# Building an Antibody Interface on TcpC

## The target and its site

The target is TcpC from Actinomyces, a protein of conjugative transposons, which are mobile elements that pass DNA between bacterial cells. The chain used here may be one domain of the full protein.

Target sequence: MCGLAAGDQQVPVQAPVGDITTIAPGVGVPVVDGAGPGIRTGISRCFAHSPTGAVVASANWMKWFSSQQRLPEVITTLMAEGEDRDRLARQVDDGWDGSTTSPVGIKGFKVDVRSSDEVVVTLAVRTGRSSDEGLVSWPVLLRWENGDWKVVAPASNAWGQEPVASVAAGGFTEWNI

The binder is an antibody Fv, a heavy variable domain paired with a light one.

Starting binder sequence: VH: EVQLVESGGGLVQPGGSLRLSCAASGLELDDYAMRWVRQAPGKGLEWVSLINSDGNTFYADSVKGRFIISRHNSKNILYLQMNSLRAEDTAVYFCARKEWIFGYDVWGQGTAVTVSA VL: DIQLTQSPSFLSASVGDRVTITCRASQGGITIFAWYQQKPGRAPKLLIYAASILESGVPSRFSGSGSGTVFTLTISSLQPEDFATYYCQQGFGKIVTFGQGTKLEIK

In silico complex, binder last:
Amino acid sequence: MCGLAAGDQQVPVQAPVGDITTIAPGVGVPVVDGAGPGIRTGISRCFAHSPTGAVVASANWMKWFSSQQRLPEVITTLMAEGEDRDRLARQVDDGWDGSTTSPVGIKGFKVDVRSSDEVVVTLAVRTGRSSDEGLVSWPVLLRWENGDWKVVAPASNAWGQEPVASVAAGGFTEWNI
Amino acid sequence: EVQLVESGGGLVQPGGSLRLSCAASGLELDDYAMRWVRQAPGKGLEWVSLINSDGNTFYADSVKGRFIISRHNSKNILYLQMNSLRAEDTAVYFCARKEWIFGYDVWGQGTAVTVSA
Amino acid sequence: DIQLTQSPSFLSASVGDRVTITCRASQGGITIFAWYQQKPGRAPKLLIYAASILESGVPSRFSGSGSGTVFTLTISSLQPEDFATYYCQQGFGKIVTFGQGTKLEIK
């Protein structure tokens, strides 16, 4: 338990105030005072029990996961316990070649609060290496588990990504990180 | 723009050796896991080998012990040394980059290897 | 080892037809899934990644779907330039598996 206060329970309507902080070579994550991450050594973790905390947690996970840095640790630290996570962990253990890459850019978010312990944060991400790749919505299901927000692995290989024409067309709150 | 160009293919006798090259431009090879994939005439795609960003190498069972993947970082060239060649190694050989969650997004044009007496 | 089996292996269809190619994996929970088009004498071309996202420059008549063990590639209105062999692919890192291919001929 990292001890961050839960803080404001309103769904954020503007980007959280905070900067990208380089916490490991090739990994920059958003750091938002009061929302997290409260632990910045190793895999960044410890987020406020709030919708804003879930937004920051989803972005931290996306930066780690898309960077391919320390994937086994990212999965065990930031993802919710269960068979689907364990399957993903085995796939990484069996098949990951140790390669790393620059994390994807995040351009916006949407929030669907299902309960105080379950939030879907849909991120607008720029995929690929060129502007031609466009924008993809990526729903991230988070569950409050063991005192922190954890990303729930999909039961299938489909994360639910959809192409999106723009931040505005997709109804996202703009957040450029 | 990112480009991969293979070379070094040709006609070789069984038991012979050949070295393939893949010159890269628009990317640094040591930032990515790079792969060789081959295609025998009239057949499907078969993964052959990879070298990851930190230099660790892996091989398909069909080529293990005979093929060696390597790269020269300052020249930005990927290599496949093929030894003890057999007729079943006859194929077009492609070098390719794979993004972790986005697939094989860059392929070279291929270089043909024919192994026959 | 995850094996991929495509069906059909061979498909003949007319311009304007809707065609569907199926790829079945021997195990579920596949995180990385892609479709490639290969025309004779050319390198494969990435069509679809993440099971359903079109690569830049791919015509909108192509679509992908699926999860678990079954994945599909659909061409909604077949065009003459779609004559090609199509491959599915799964895996990441050191071991990658391709399906055996589906050869699509246009009548």

Binder residues carry the prefix H: or L: for their chain, and residues without a prefix belong to the target. Numbers run sequentially along each chain, so they differ from standard antibody numbering.

The site mixes several kinds of surface. Helices supply a greasy patch, with Phe65, Leu71 and Val92, that leads into Gly95 and Trp96. Next to it lies an acidic stretch, with Asp94 and Asp97. Across the site, a loop holding Thr127, Gly128 and Arg129 offers exposed backbone and a positive charge. In the starting design, CDR-L3 sits on the greasy patch, CDR-H2 lies near Asp97, and CDR-H3 reaches toward Thr127.

The structures and the verdicts below are all computed; nothing here has been measured at the bench. Each candidate changes the best design so far, and its mutations are kept only if it is predicted to do better.

## The CDR-L3 aromatic

The first candidate carries L:F92Y. The variant is predicted to engage the target less strongly than the starting design, which stays the best design so far. L:Phe92 lies in CDR-L3, against Gln91, Val92, Gly95 and Trp96. The model does not place L:Tyr92 reliably, so there are no new contacts to compare. A plausible reason is that the added hydroxyl is poorly suited to a largely apolar pocket.

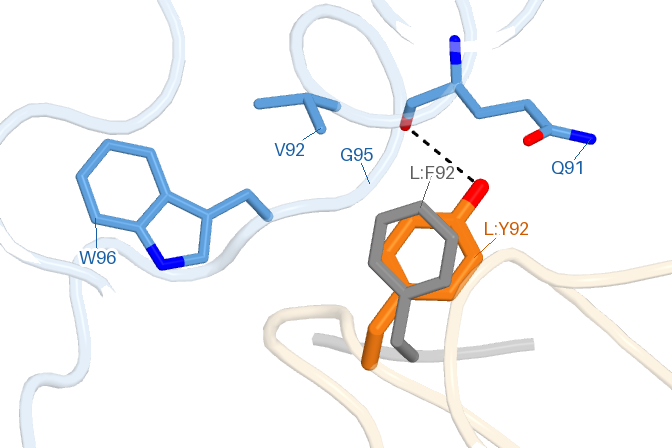
L:F92Y beside the target's Gln91, Val92, Gly95 and Trp96, with the old side chain in gray, the new one in orange and target residues in blue. These views use one predicted model apiece and draw its polar contacts as dashes; the text counts only contacts that most of the models share.

## The CDR-H3 loop and its neighbors

The next candidate carries H:F102Y. Should the binder carry it, its affinity for the target is predicted to rise, and the mutation is kept. H:Phe102, in CDR-H3, rests on Thr127. H:Tyr102 still does, extends to Gly128, and its side chain hydrogen-bonds to the backbone of both residues. The likely reason is that tyrosine keeps the aromatic ring and adds a polar group where the loop exposes polar backbone.

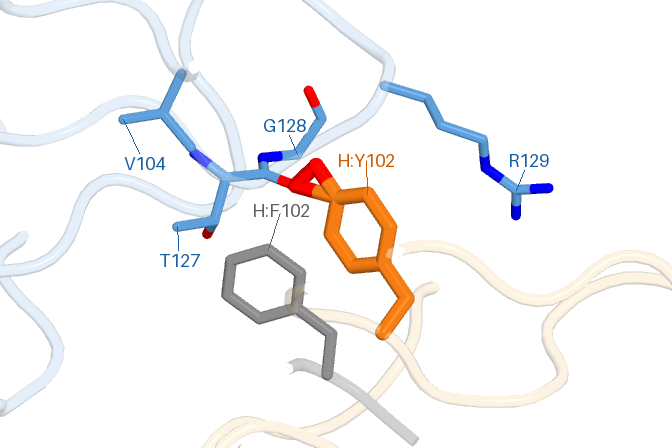
H:F102Y beside the target's Thr127, Gly128 and Arg129.

A double candidate follows: H:Y102G with L:G29S. A quick pass suggests the pair is binding-neutral by prediction, so neither mutation is kept. H:Gly102 gives up the contacts with Thr127 and Gly128 and only grazes Arg129. In CDR-L1, L:Gly29 has a backbone hydrogen bond to Asn157, and L:Ser29 loses it. These losses do not explain an unchanged prediction, and they caution against reading too much into the contacts of H:Tyr102.

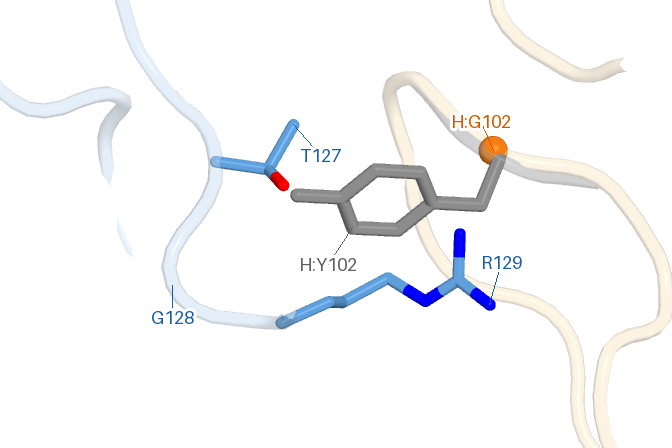
H:Y102G beside the target's Thr127, Gly128 and Arg129.

H:F58W comes next, in CDR-H2. The variant is predicted to engage the target about as strongly as the best design so far, which is left unchanged. H:Phe58 lies against Asp97, and H:Trp58 does the same. Elsewhere, L:Ile30 loses its contact with Gln91. The even result probably reflects the exchange of one large aromatic for another.

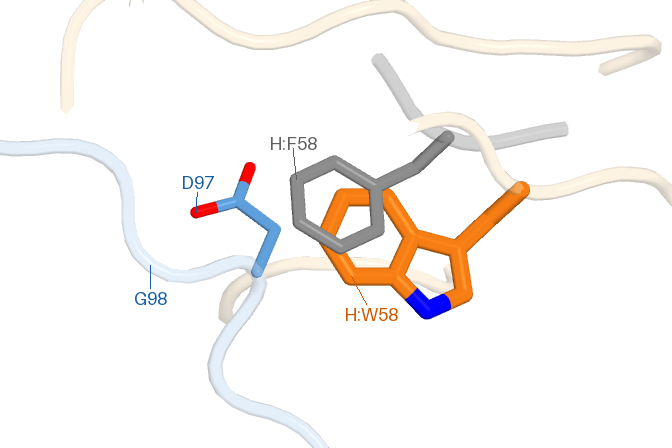
H:F58W beside the target's Asp97 and Gly98.

Another double candidate pairs H:G103E with L:G29S. Should the binder carry both, its affinity is predicted to rise, and both are kept. Neither H:Gly103 nor H:Glu103 has a steady contact with the target, and L:Ser29 retains the backbone hydrogen bond to Asn157. Around them, H:Trp100 settles against Thr101, while L:Ile30 moves from Gln91 to Phe65. The contacts do not show which mutation matters, or clearly why the pair helps.

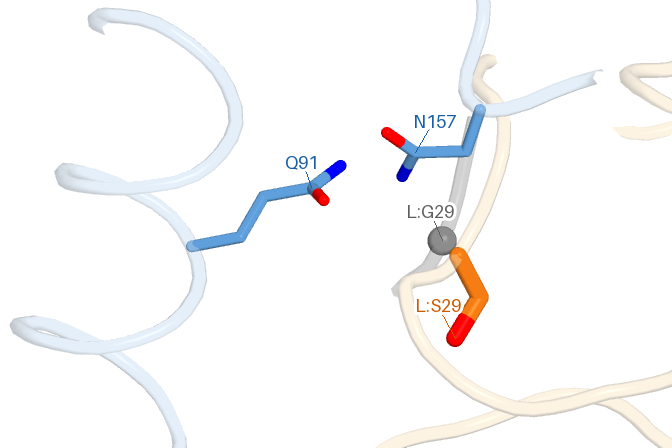
L:G29S beside the target's Gln91 and Asn157.

Now H:W100G, in the middle of CDR-H3. On a quick pass, this mutation is predicted to help binding, and it is kept. H:Trp100 rests on Ser66 and Thr101, whereas H:Gly100 is only marginally near Thr101. L:Ile95 also loses its contact with Asp94, but H:Glu99 gains a salt bridge with Arg129. Perhaps removing a bulky, greasy ring from a polar patch lets the loop settle so that these opposite charges can meet.

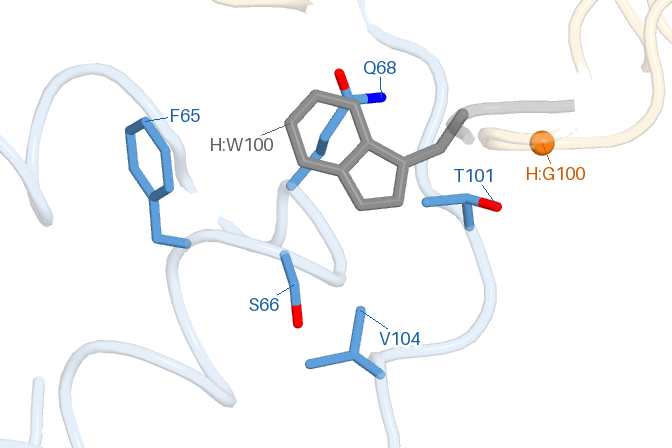
H:W100G beside the target's Ser66, Gln68 and Thr101.

A triple candidate combines H:A33N, H:I101Y and L:I32F. The variant is predicted to engage the target more strongly than the best design so far, and all three mutations are kept. H:Asn33, in CDR-H1, comes only loosely near Ser99. H:Ile101 touches Thr127; H:Tyr101 keeps that contact, adds Val104, and its side chain hydrogen-bonds to the backbone of Ser102 and Val104. In CDR-L1, L:Ile32 has no steady contact, while L:Phe32 lies against Trp138. The new aromatic surface may account for the gain, but the mutations are not separated.

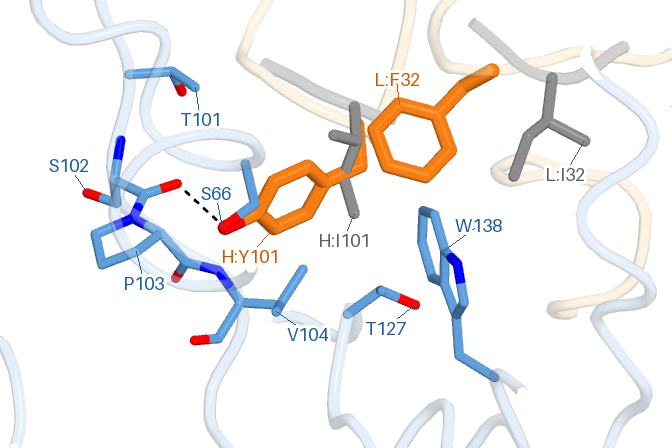
H:I101Y and L:I32F beside the target's Val104, Thr127 and Trp138.

## CDR-H2 and the light chain's 49 and 53 positions

This candidate combines H:N52T, L:Y49R and L:G93E. Should the binder carry all three, its affinity is predicted to fall sharply, so none is kept. H:Asn52 hydrogen-bonds to Asp97; H:Thr52 loses that bond and hovers near Ser99. L:Tyr49, a framework residue, rests on Gly128, while L:Arg49 hydrogen-bonds to Thr127. In CDR-L3, L:Gly93 is loosely near Gly95 and Asp97, and L:Glu93 lies against Gly95. One possible cause is like charge, with glutamate added near an acidic stretch and arginine near Arg129, though the three effects cannot be divided.

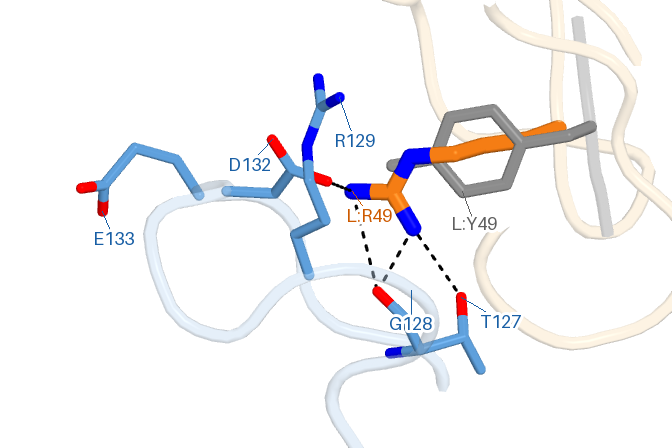
L:Y49R beside the target's Thr127, Gly128 and Arg129.

Position H:52 changes again in H:N52I, paired with L:I53N in CDR-L2. A quick pass suggests that the pair helps binding, by prediction, and both are kept. H:Asn52 gives up its hydrogen bond to Asp97, and H:Ile52 lies against Asp97 and Ser99 instead. L:Ile53 touches Gly134 and Val136; L:Asn53 trades them for side-chain hydrogen bonds to Thr127, including its backbone. L:Tyr49 also gains a hydrogen bond to the backbone of Arg129. Asparagine's polarity plausibly suits Thr127, but the pair shares the credit.

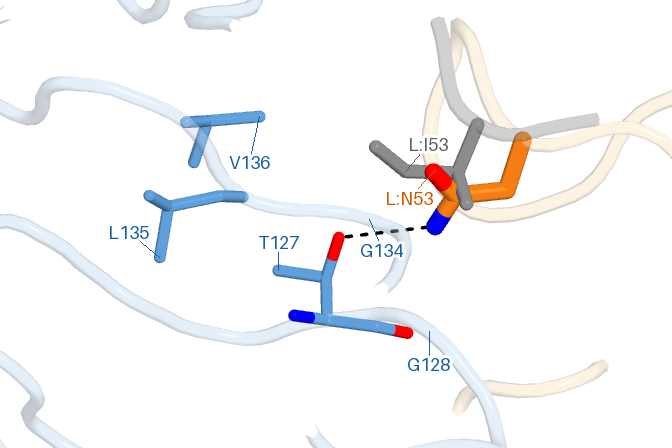
L:I53N beside the target's Thr127, Gly134 and Val136.

## Between Asp97 and Arg129

Next come H:I52D and H:Y101L together. The variant is predicted to engage the target much less strongly than the best design so far, so both are dropped. H:Ile52 lies on Asp97 and Ser99, while H:Asp52 is only loosely near Asp97. H:Tyr101 sits against Val104 and Thr127; H:Leu101 turns to Gln68 and Thr101. H:Glu103 gains a salt bridge with Arg129, but H:Glu99 loses its own. A likely contributor is the like charge of H:Asp52 and Asp97, though the loss of the tyrosine may matter as much.

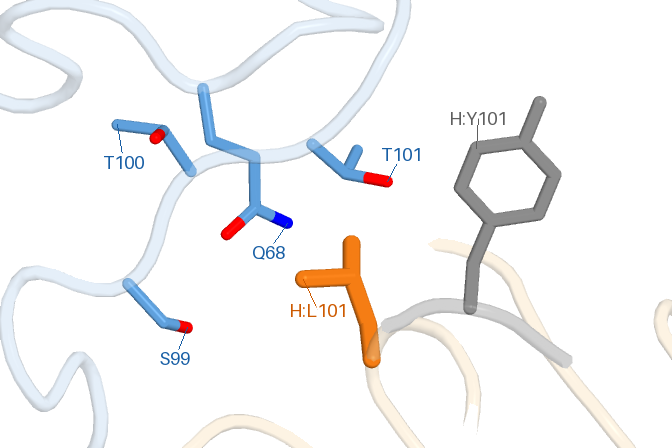
H:Y101L beside the target's Gln68, Ser99 and Thr101, with the old binder laid onto the new pose.

The same tyrosine changes in H:Y101P, paired with L:K94R. Should the binder carry both, its affinity is predicted to fall sharply, and neither is kept. H:Pro101 loses Val104 and Thr127 and comes only slightly near Gln68 and Thr101. In CDR-L3, L:Lys94 and L:Arg94 both share a backbone-to-backbone hydrogen bond with Gly95, and the arginine side chain adds hydrogen bonds to the backbone of Asp94 and Trp96. H:Asp105 loses its salt bridge with Arg129. Since L:K94R preserves the positive charge, the missing aromatic ring at H:101 is the likelier problem, but this is not isolated.

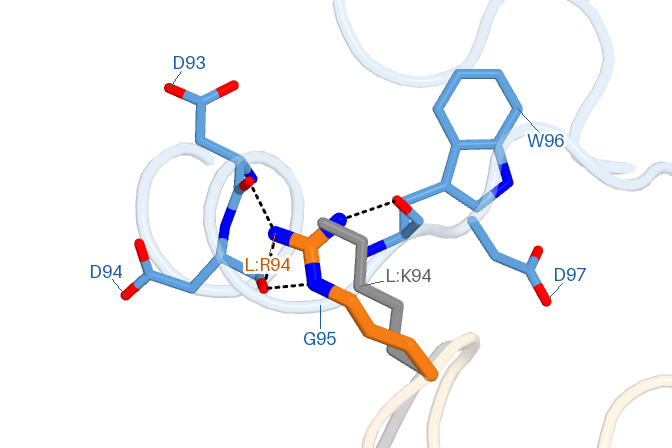
L:K94R beside the target's Asp94, Gly95 and Trp96.

Another triple candidate combines H:N56R, H:E99G and L:V96F. On a quick pass, the set is predicted to hurt binding, and none is kept. H:Asn56, in CDR-H2, has no steady contact, while the side chain of H:Arg56 hydrogen-bonds to the backbone of Asp97. H:Glu99 has a salt bridge with Arg129, which H:Gly99 cannot make. Position L:96 has no steady contact before or after. The lost charge pairing is a reasonable suspect, though not a proven one.

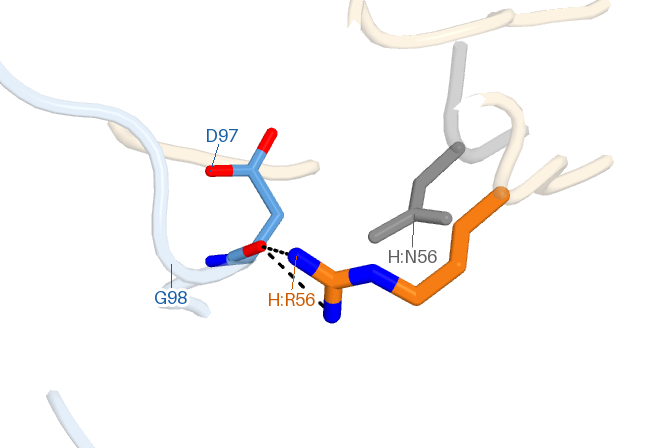
H:N56R beside the target's Asp97 and Gly98.

## CDR-H1 and the end of CDR-L3

H:D30S is tried alone in CDR-H1. The variant is predicted to engage the target about as strongly as the best design so far, which stays as it is. Neither H:Asp30 nor H:Ser30 has a steady contact with the target, which fits the flat result.

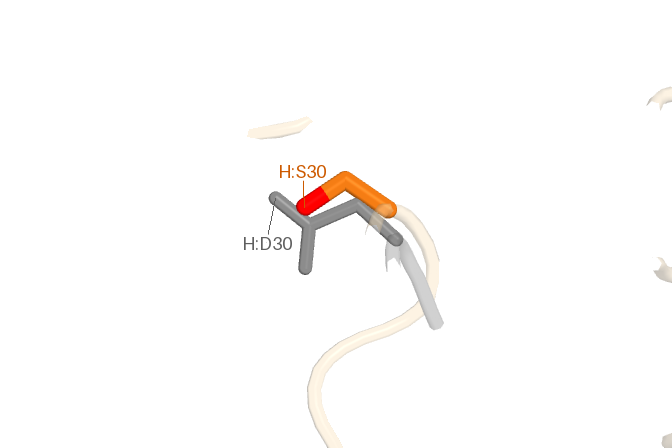
H:D30S, with no target residue close enough to be drawn.

H:D30S returns, now joined by L:I95Y. Should the binder carry both, its affinity is predicted to hold steady, and neither is kept. L:Ile95 has no steady contact, whereas L:Tyr95 hydrogen-bonds to Asp94 and lies against Asp94 and Gly95. The contacts alone would suggest a gain, and they do not explain why none is predicted.

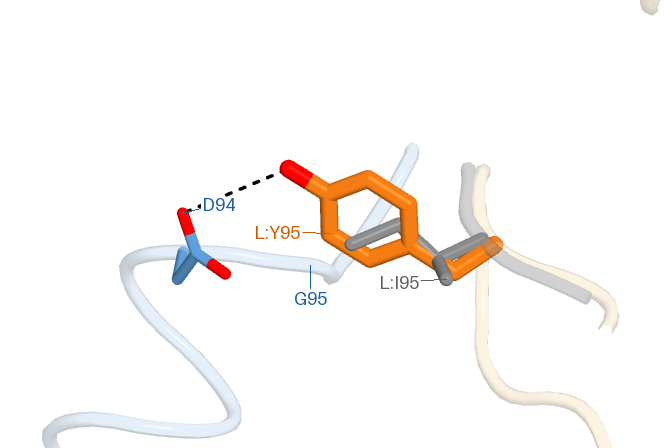
L:I95Y, from the pair with H:D30S, beside the target's Asp94 and Gly95.

L:I95Y is then tried by itself. A quick pass suggests it is binding-neutral by prediction, and the best design so far does not change. L:Tyr95 makes the same contacts with Asp94 and Gly95, and L:Lys94 again gains a hydrogen bond to the backbone of Asp94. One possibility is that these polar contacts merely replace contacts with water.

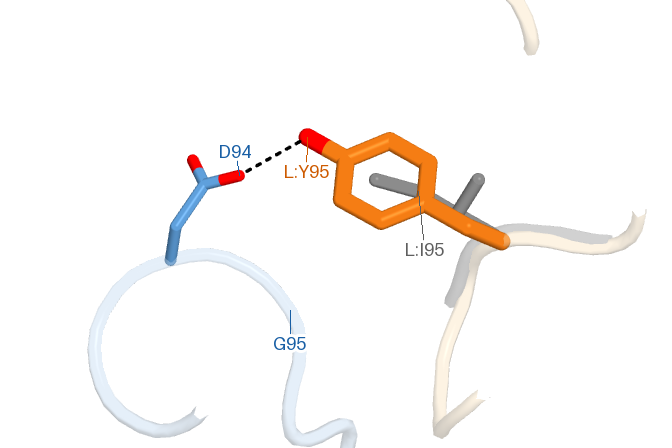
L:I95Y alone beside the target's Asp94 and Gly95.

## CDR-L3 and CDR-L2 on the target surface

L:F92Y is tested once more, now in a much-altered binder. The variant is predicted to engage the target much less strongly than the best design so far, and it is not kept. L:Phe92 lies against Leu71, Val92, Gly95 and Trp96, and this time L:Tyr92 is placed against the same residues. The contacts therefore do not account for the drop. The cost of burying a hydroxyl among apolar groups may.

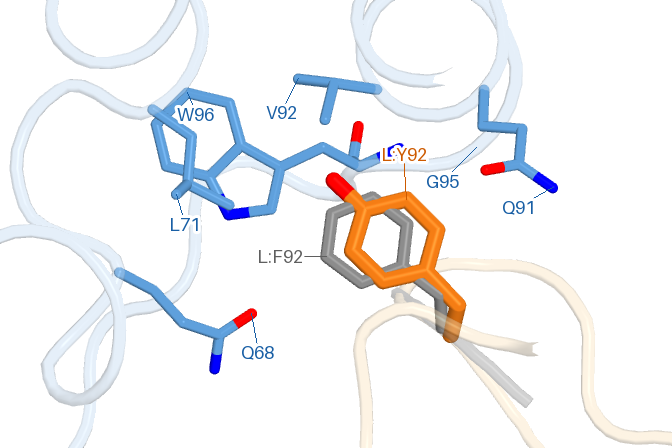
L:F92Y beside the target's Leu71, Val92, Gly95 and Trp96.

The next candidate carries L:N53L. Should the binder carry it, its affinity is predicted to fall, and the mutation is not kept. L:Asn53 holds Thr127 through side-chain hydrogen bonds; L:Leu53 moves to Gly134 and Val136. L:Tyr49 also loses its contacts with Gly128 and the backbone of Arg129. Leucine probably fails here because it cannot replace the polar side chain's hydrogen bonds.

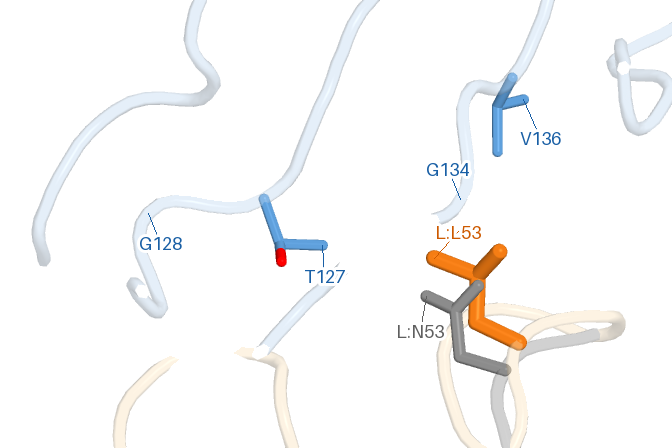
L:N53L beside the target's Thr127, Gly134 and Val136.

## The finished interface

The overall best design is the one that gained H:N52I and L:I53N, on top of H:A33N, H:W100G, H:I101Y, H:F102Y, H:G103E, L:G29S and L:I32F. It is predicted to bind far better than the starting design.

Final binder sequence: VH: EVQLVESGGGLVQPGGSLRLSCAASGLELDDYNMRWVRQAPGKGLEWVSLIISDGNTFYADSVKGRFIISRHNSKNILYLQMNSLRAEDTAVYFCARKEGYYEYDVWGQGTAVTVSA VL: DIQLTQSPSFLSASVGDRVTITCRASQGSITFFAWYQQKPGRAPKLLIYAASNLESGVPSRFSGSGSGTVFTLTISSLQPEDFATYYCQQGFGKIVTFGQGTKLEIK

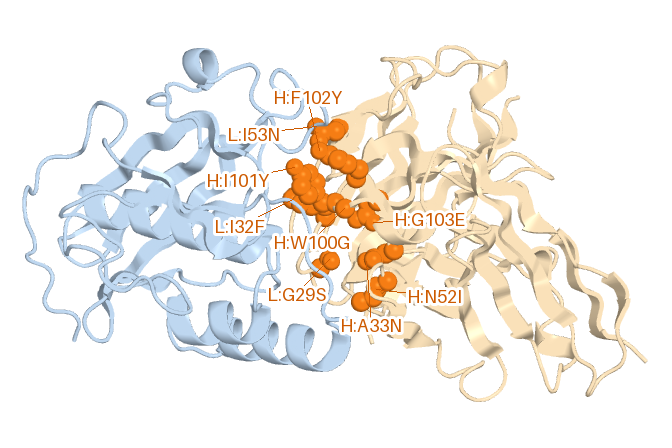
The whole final complex, with the target in pale blue, the binder in pale orange and the side chains that differ from the start as orange spheres.

## What this target wants from a binder

The predictions favor a greasy aromatic on the helical patch. L:92 gives the clearest lesson: phenylalanine is preferred, and tyrosine loses in both backgrounds.

At the Thr127 loop, they favor a polar side chain at L:53, where asparagine beats leucine in a direct test. Tyrosine at H:101 also looks valuable, since both candidates that replace it fall sharply, though each carries a second mutation. At H:102, tyrosine improves on phenylalanine, yet glycine, paired with L:G29S, costs nothing, so that position is less certain.

Arg129 calls for acidic partners. In the final model, H:Glu99, H:Asp105 and L:Glu55 all form salt bridges with it. Losing H:Glu99 coincides with a weaker prediction, but in a triple candidate.

Near Asp97, isoleucine at H:52 belongs to the best design, while aspartate and threonine appear only in candidates that fall sharply, always with other mutations. A large aromatic at H:58 suits the same spot, whether phenylalanine or tryptophan.

The predictions advise against tryptophan at H:100, where glycine does better. They also suggest caution, with less certainty, about adding acid near Asp97 or a positive charge near Arg129. H:30 and L:95 appear tolerant, and L:95 shows that extra contacts need not bring a predicted gain.